A protein surface that mixes exposed hydrocarbon with charge poses a double problem: a partner must cover the nonpolar groups without stranding the charged ones away from water or a counter-charge. This site on the putative pre-16S rRNA nuclease of Campylobacter jejuni subsp. jejuni serotype O:6 was such a surface, with aliphatic and aromatic side chains lying among lysines, an arginine and an aspartate.

Target sequence: MRALALDVGLKRIGVALCIDKKIALPLDAVLRKNRNQAANEIKNLLKIHEISLLIVGIPKGGSSEEEMTRRIKHFVSLLEFDKEICFVDESGTSKEALGYGVANTRKKDGKLDSLSAFIMIKDYFAL

Starting minibinder, 65 residues: DPDDKKLESSGVNAYKDGIKVPLIVPKPMTFKEFKKEFPKDVVKIVLNIFKEYGFSEEFVKKLLQ

The two are predicted to dock like this:
Amino acid sequence: MRALALDVGLKRIGVALCIDKKIALPLDAVLRKNRNQAANEIKNLLKIHEISLLIVGIPKGGSSEEEMTRRIKHFVSLLEFDKEICFVDESGTSKEALGYGVANTRKKDGKLDSLSAFIMIKDYFAL
Amino acid sequence: DPDDKKLESSGVNAYKDGIKVPLIVPKPMTFKEFKKEFPKDVVKIVLNIFKEYGFSEEFVKKLLQ
Repeated sequence: MRALALDVGLKRIGVALCIDKKIALPLDAVLRKNRNQAANEIKNLLKIHEISLLIVGIPKGGSSEEEMTRRIKHFVSLLEFDKEICFVDESGTSKEALGYGVANTRKKDGKLDSLSAFIMIKDYFAL
Repeated sequence: DPDDKKLESSGVNAYKDGIKVPLIVPKPMTFKEFKKEFPKDVVKIVLNIFKEYGFSEEFVKKLLQ
């Protein structure tokens, strides 16, 4: 079984992959040029990696939680993914992501977003 | 020795100047052992993370050998 985790942001979507609950790593983020382009790129990843579980982060406990959750669920609906979808609390993943010692000279490339998705996988599978 | 670096099951490989590689593997293992146990496409995906996290292309090339 393979799982894909998404950290759905306004400008970027962080992506991470889990293989057989044994191997986990971040993938290249998807930059959102428009809604349909980003959804199509994620659909392709779901197909290429034969994903059977989609893990999607939502911001819990914040003042914008309801609005952001609605936007995230709408984006996920565009994926037309017909297998299991789990929504998880993503609070604190961005802070933990900064603990990785790779130079992040540009936040715009989505590396931190994909590290947040990686941490969601780590927590979900207790890895 | 870079050829004998261990992969950590917790997804933290603090190696060379405190760089953490965000990679989780099923057990403590060397990359040599990893290449032996997993298909080439998985190995290649994993190797790209080393480049992304500050390891030299010479080091990554050695791991492919």

Every verdict on binding here was calculated from a predicted structure, and nothing was measured. In each round, a script applied a pair of swaps to the best design so far.

## Round 1: Leu23→Phe and Ile24→Met

Relative to the starting design, Leu23→Phe with Ile24→Met weakened the predicted association. In a binder loop, Leu23 had only grazed the target, whereas Ile24 had made a backbone hydrogen bond with target Ala24 and nestled against target Phe118, Lys122 and Leu127. The variant could not be placed reliably, perhaps because the reshaped loop no longer fitted, and it was dropped.

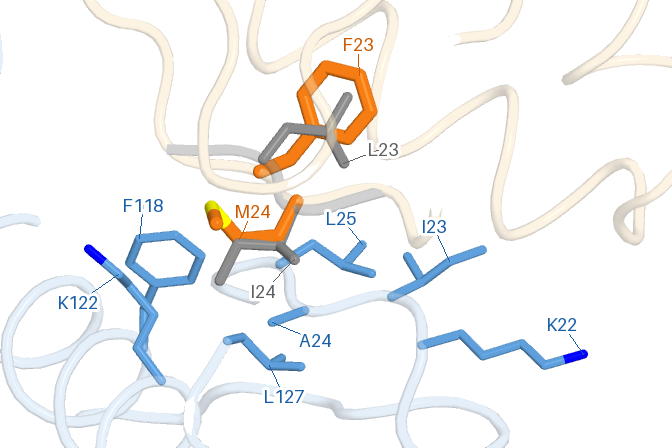
Leu23→Phe and Ile24→Met, with old side chains in gray, new ones in orange and target residues, including Ala24, Phe118 and Lys122, in blue. Throughout, dashed lines are the polar contacts of just the one model drawn; some don't hold up in repeat predictions, and the text doesn't count them.

## Round 2: Glu52→Lys and Glu57→Asp

The binder was altered by Glu52→Lys and Glu57→Asp, and its modelled grip stayed about as it was. Glu52, in the binder's second helix, had formed a salt bridge with target Lys111 while lying near the like charge of target Asp28. Lysine paired with Asp28 instead, so the exchange of bridges may have balanced out. Binder position 57 made no lasting contact, and neither swap was kept.

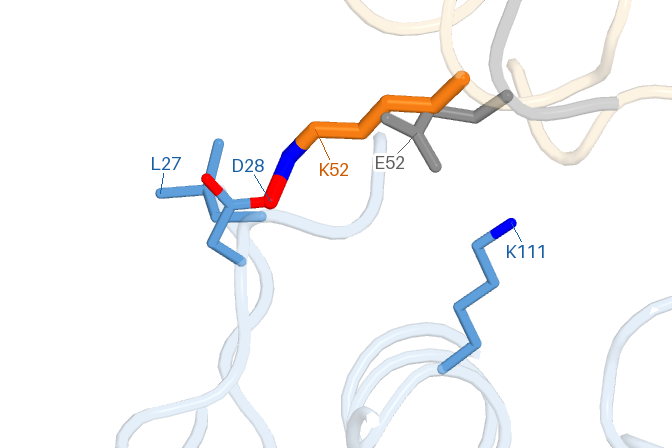
Glu52→Lys with target Leu27, Asp28 and Lys111.

## Round 3: Lys6→Ile and Glu52→Lys

Next to the starting design, the variant with Lys6→Ile and Glu52→Lys probably bound worse in the prediction and was set aside. This time Lys52 only brushed target Asp28, and binder Ile45 and Ile49 lost their hold on target Leu25 and Pro26. Binder loop position 6 had no steady partner before or after, leaving the shift unexplained.

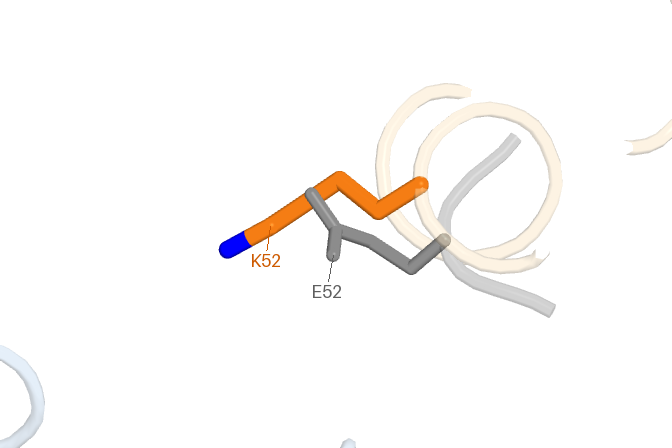
Glu52→Lys, with the old binder laid onto the new pose and no target residue near enough to draw.

## Round 4: Ile24→Phe and Tyr53→Leu

Judged against the starting design, Ile24→Phe with Tyr53→Leu conferred no clear change in computed binding. Phe24 preserved the backbone bond to target Ala24, and Leu53, in the second helix, kept the tyrosine's contact with target Lys111 while adding target Val102. Gains near the target's C-terminus may have offset losses at its Ile23 and Leu25. The swaps were not retained.

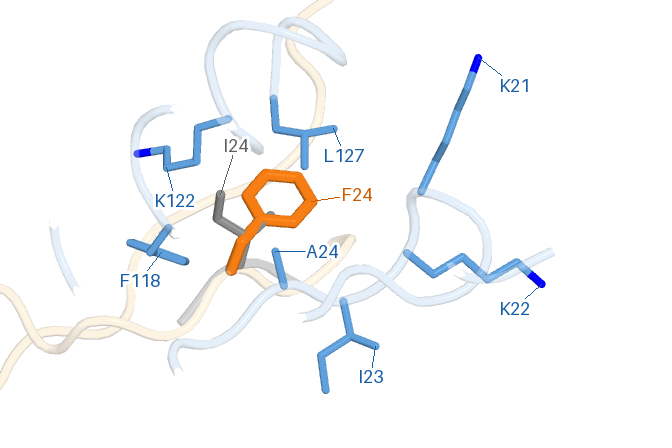
Ile24→Phe among target Lys22, Ile23, Ala24, Phe118 and Leu127.

## Round 5: Ile19→Tyr and Ile24→Ala

Ile19→Tyr with Ile24→Ala did not appreciably alter the predicted association, so the starting design stood. The binder's new alanine lost touch with target Lys122 and Leu127 but kept the backbone hydrogen bond, which needs no side-chain atoms. Tyr19, on the binder's second strand, gained a backbone bond to target Gly101 and contacts with target Val102 and Lys111, possibly in compensation.

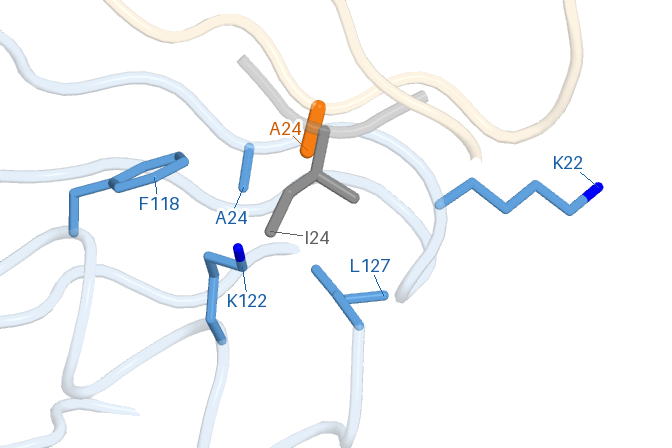
Ile24→Ala with target Ala24, Phe118, Lys122 and Leu127.

## Round 6: Val25→Asp and Val42→Phe

The binder received Val25→Asp and Val42→Phe, which greatly loosened its expected grip and were discarded. Val42, in the second helix, had rested against target Ile19, while binder loop residue Val25 had skimmed target Lys22. No dependable binding mode emerged. The ring may have been too bulky, or the carboxylate too costly to remove from water.

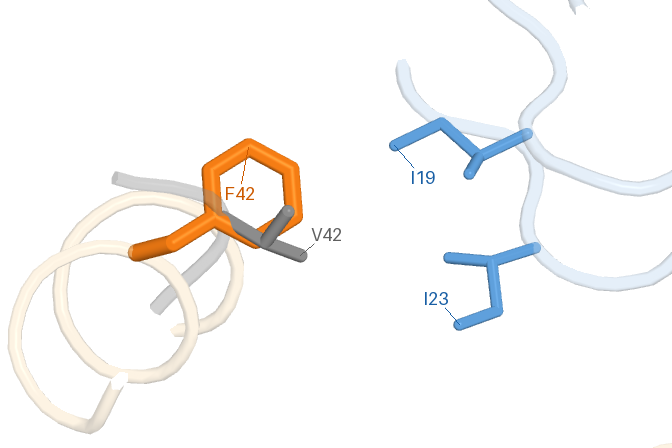
Val42→Phe beside target Ile19 and Ile23.

## Round 7: Asn13→Ala and Val21→Glu

Next to the starting design, the variant with Asn13→Ala and Val21→Glu was predicted to bind far worse and was dropped. Of these binder strand residues, Asn13 had made no steady contact and Val21 had scarcely reached target Tyr100. Such sparse contacts did not explain why the variant found no convincing position on the target.

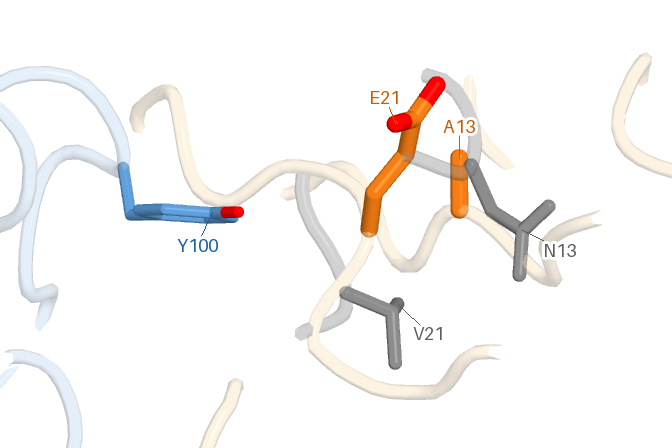
Val21→Glu and Asn13→Ala, shown with target Tyr100.

## Round 8: Pro22→Asp and Glu52→Asp

Judged against the starting design, Pro22→Asp with Glu52→Asp conferred greatly diminished binding in the model. Pro22, on the binder's second strand, had sat among target Pro26, Tyr100, Leu115 and Phe118, a largely nonpolar setting likely to disfavor a carboxylate. Shortening binder residue 52 might also have broken its salt bridge with target Lys111. No trustworthy complex was obtained, and both swaps were dropped.

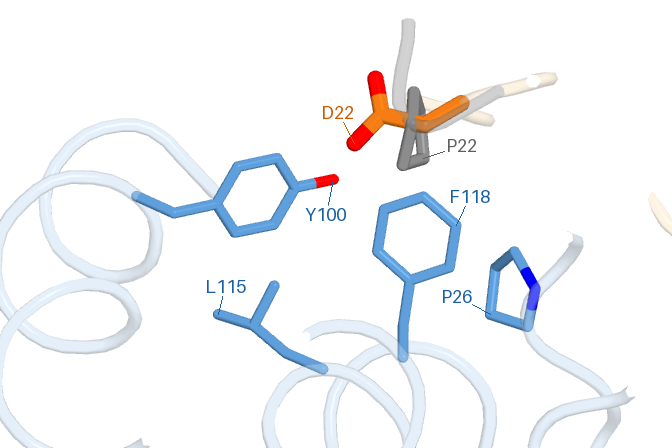
Pro22→Asp among target Pro26, Tyr100, Leu115 and Phe118.

## Round 9: Lys20→Glu and Ile49→Leu

Relative to the starting design, Lys20→Glu with Ile49→Leu strengthened the predicted association, and the variant became the best design so far. In the binder's second helix, Ile49 had touched target Pro26; leucine, which branches farther from the backbone, reached target Leu25 as well. On the binder strand, Glu20 gave up the lysine's contact with target Tyr100. Broader nonpolar coverage was a plausible cause, although neither swap was tested alone.

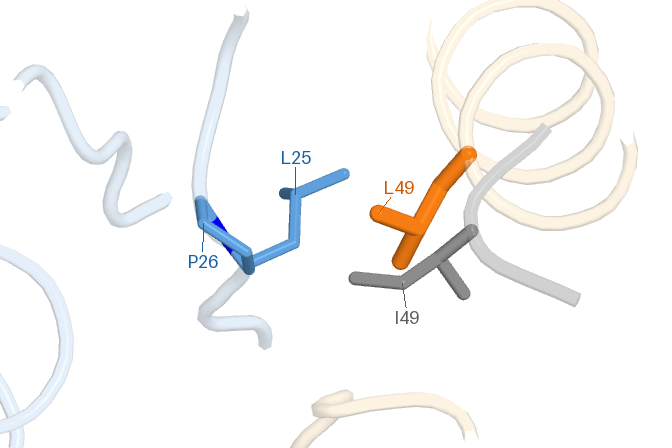
Ile49→Leu beside target Leu25 and Pro26.

## Round 10: Asp41→Glu and Glu52→Met

The binder's second helix was altered by Asp41→Glu and Glu52→Met. Its computed grip tightened, and both swaps were carried forward. Either acid at position 41 formed a salt bridge with target Arg2. Met52 kept a backbone-mediated hydrogen bond to target Lys111 and lay against target Leu27 and Asp28. Added packing, together with the removal of a like charge beside Asp28, may have accounted for the gain.

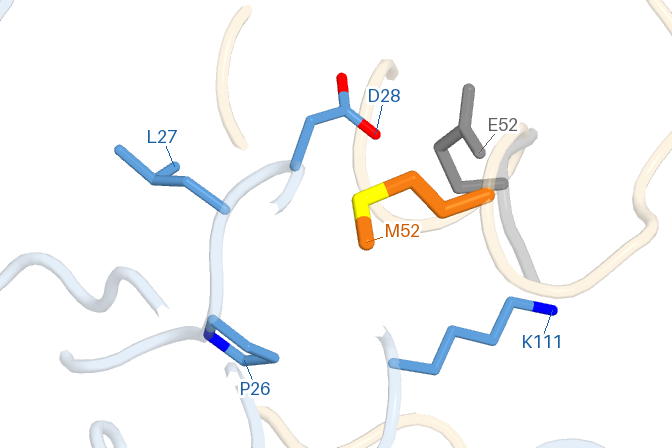
Glu52→Met with target Pro26, Leu27, Asp28 and Lys111.

## Round 11: Leu49→Ala and Met52→Asp

Next to the best design so far, the variant with Leu49→Ala and Met52→Asp was expected to bind far worse and was rejected. Ala49 still met target Leu25 but fell short of Pro26, while Asp52 lost target Leu27 and put negative charge back beside Asp28. Binder Ile45 also parted from target Leu17 and Leu25. Thinner packing and repulsion plausibly acted together.

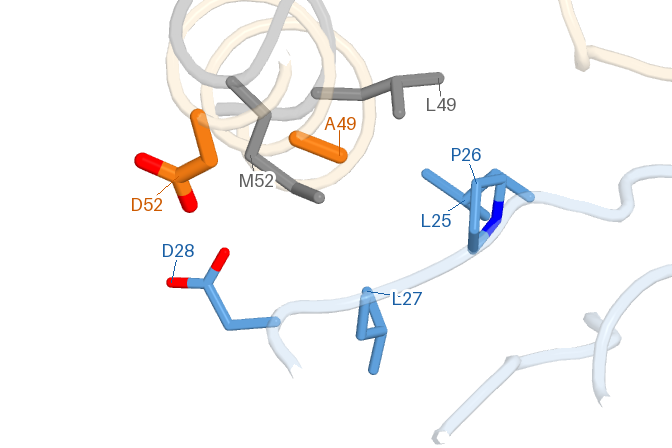
Leu49→Ala and Met52→Asp along target Leu25, Pro26, Leu27 and Asp28.

## Round 12: Asn13→Val and Lys44→Asn

Judged against the best design so far, Asn13→Val with Lys44→Asn conferred essentially no change in predicted binding and was not kept. Neither position, in the binder's first strand and second helix respectively, engaged the target steadily before or after.

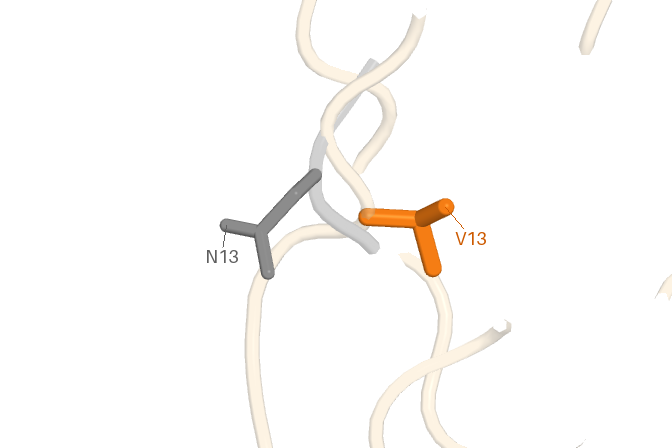
Asn13→Val, with no target residue close enough to show.

## Round 13: Pro22→Phe and Pro26→Trp

Relative to the best design so far, Pro22→Phe with Pro26→Trp sharply weakened the modelled association. Binder Pro22 had fitted against target Pro26, Leu115 and Phe118, and the binder's own Pro26, in a loop, against target Lys22. The variant had no reliable placement and was discarded. Large rings may have crowded the interface, or the backbone may have needed proline's rigidity.

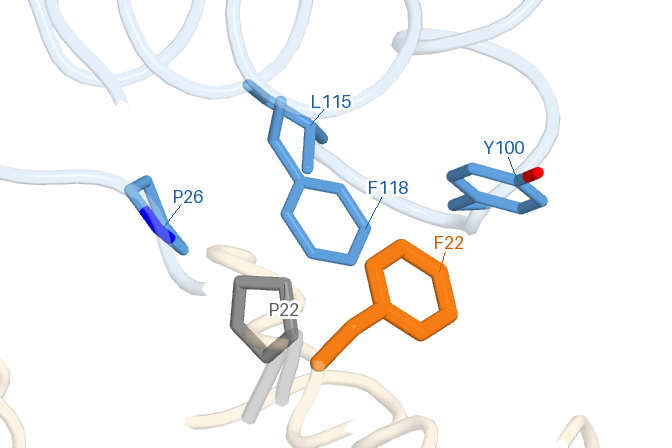
Pro22→Phe with target Pro26, Tyr100, Leu115 and Phe118.

## Round 14: Glu41→Asp and Met52→Lys

Glu41→Asp and Met52→Lys left the binder's predicted grip much as it was, and were not adopted. The shorter acid still bridged to target Arg2. Lys52 gave up methionine's contact with target Leu27 but paired with target Asp28, apparently an even trade.

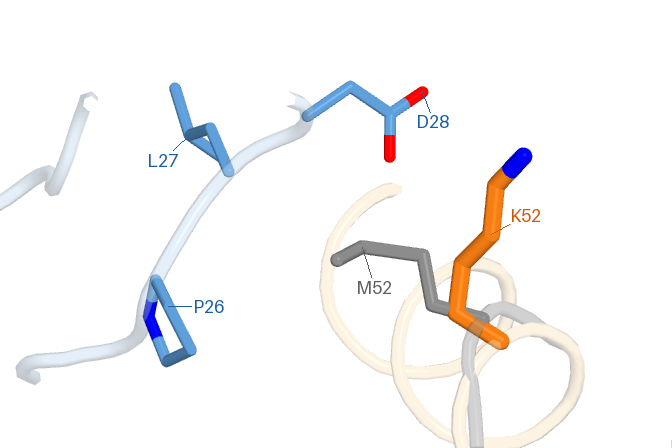
Met52→Lys near target Pro26, Leu27 and Asp28.

## Round 15: Leu49→Phe and Met52→Lys

Next to the best design so far, the variant with Leu49→Phe and Met52→Lys was computed to bind worse and was dropped. Phe49 still covered target Leu25 and Pro26, and Lys52 again paired with target Asp28, but binder Ile24 lost target Lys122. Since the previous round had tolerated Lys52, suspicion fell on the larger ring, which may have shifted the binder.

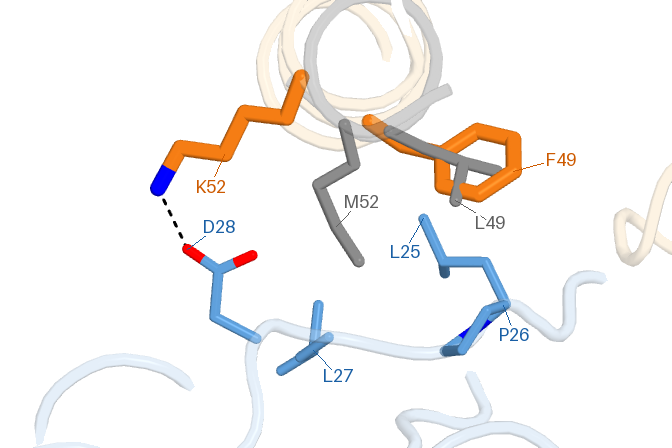
Leu49→Phe and Met52→Lys along target Leu25, Pro26, Leu27 and Asp28.

## Round 16: Pro22→Ile and Ile24→Phe

Judged against the best design so far, Pro22→Ile with Ile24→Phe conferred much poorer predicted binding and was rejected. Both original residues had leaned on target Phe118, and no credible complex survived their replacement. Phe24 had been tolerated in round 4, albeit in another background, which suggested that even a nonpolar residue could not stand in for the proline.

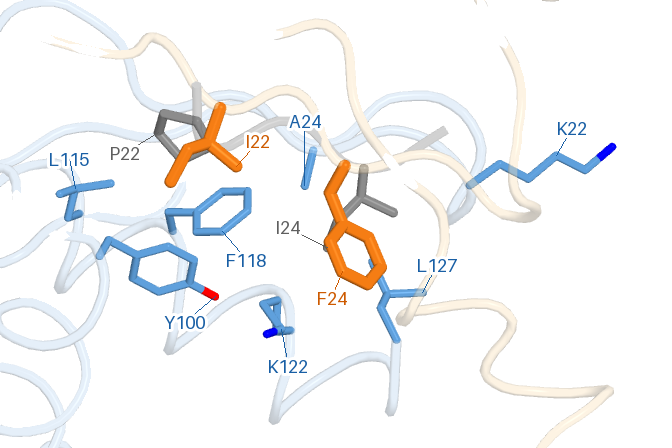
Pro22→Ile and Ile24→Phe with target Ala24, Tyr100, Leu115, Phe118 and Leu127.

## Round 17: Lys5→Ile and Pro39→Ser

Relative to the best design so far, Lys5→Ile with Pro39→Ser slightly strengthened the predicted association, and both were kept. These binder loop positions had no persistent target partner in either form, so the contacts offered no explanation.

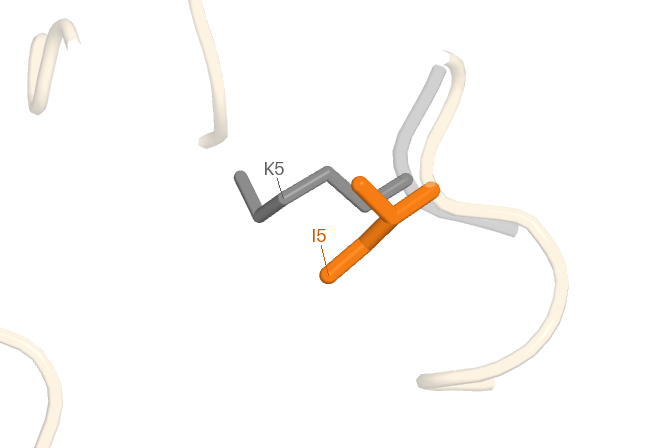
Lys5→Ile, with no target residue within drawing range.

## What the target favored

The best design overall carried Lys5→Ile, Lys20→Glu, Pro39→Ser, Asp41→Glu, Ile49→Leu and Glu52→Met. It was predicted to bind far better than the start, with moderate confidence in the modelled interface.

Final sequence: DPDDIKLESSGVNAYKDGIEVPLIVPKPMTFKEFKKEFSKEVVKIVLNLFKMYGFSEEFVKKLLQ

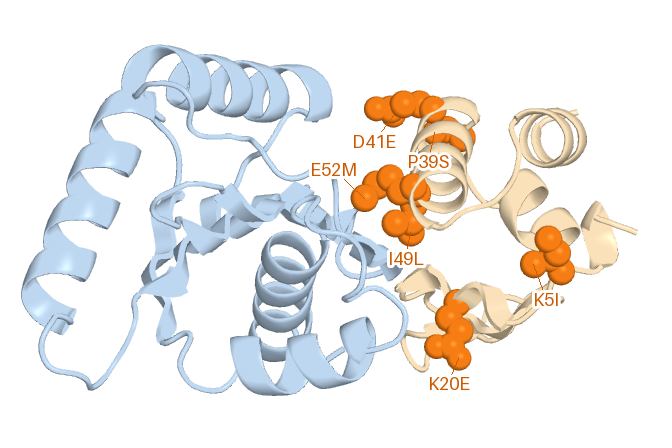
The final complex, with the target pale blue, the binder pale orange and side chains that differ from the start as orange spheres.

The predictions favored a binder that covered the target's nonpolar surface with two elements. One was a strand and loop bearing proline at position 22, against target Pro26, Leu115 and Phe118, and a nonpolar residue at 24 with a backbone bond to target Ala24. Isoleucine served there, though phenylalanine and alanine were tolerated in some pairings. The other was a helix presenting aliphatic side chains at 42, 45 and 49 to target Leu17, Ile19, Leu25 and Pro26, with leucine preferred at 49. Binder Phe34 and Phe38, never varied, covered target Ile23.

For the charged groups, the favored design offered an acid at binder position 41 to target Arg2, and methionine at 52 to target Leu27 and Asp28, with lysine a less consistent alternative. Because swaps came in pairs, the cautions remained inferences, but the predictions argued against replacing binder Pro22, placing acids at 21, 25 or 52, shrinking 49 to alanine, or putting aromatic bulk at 42 or 49.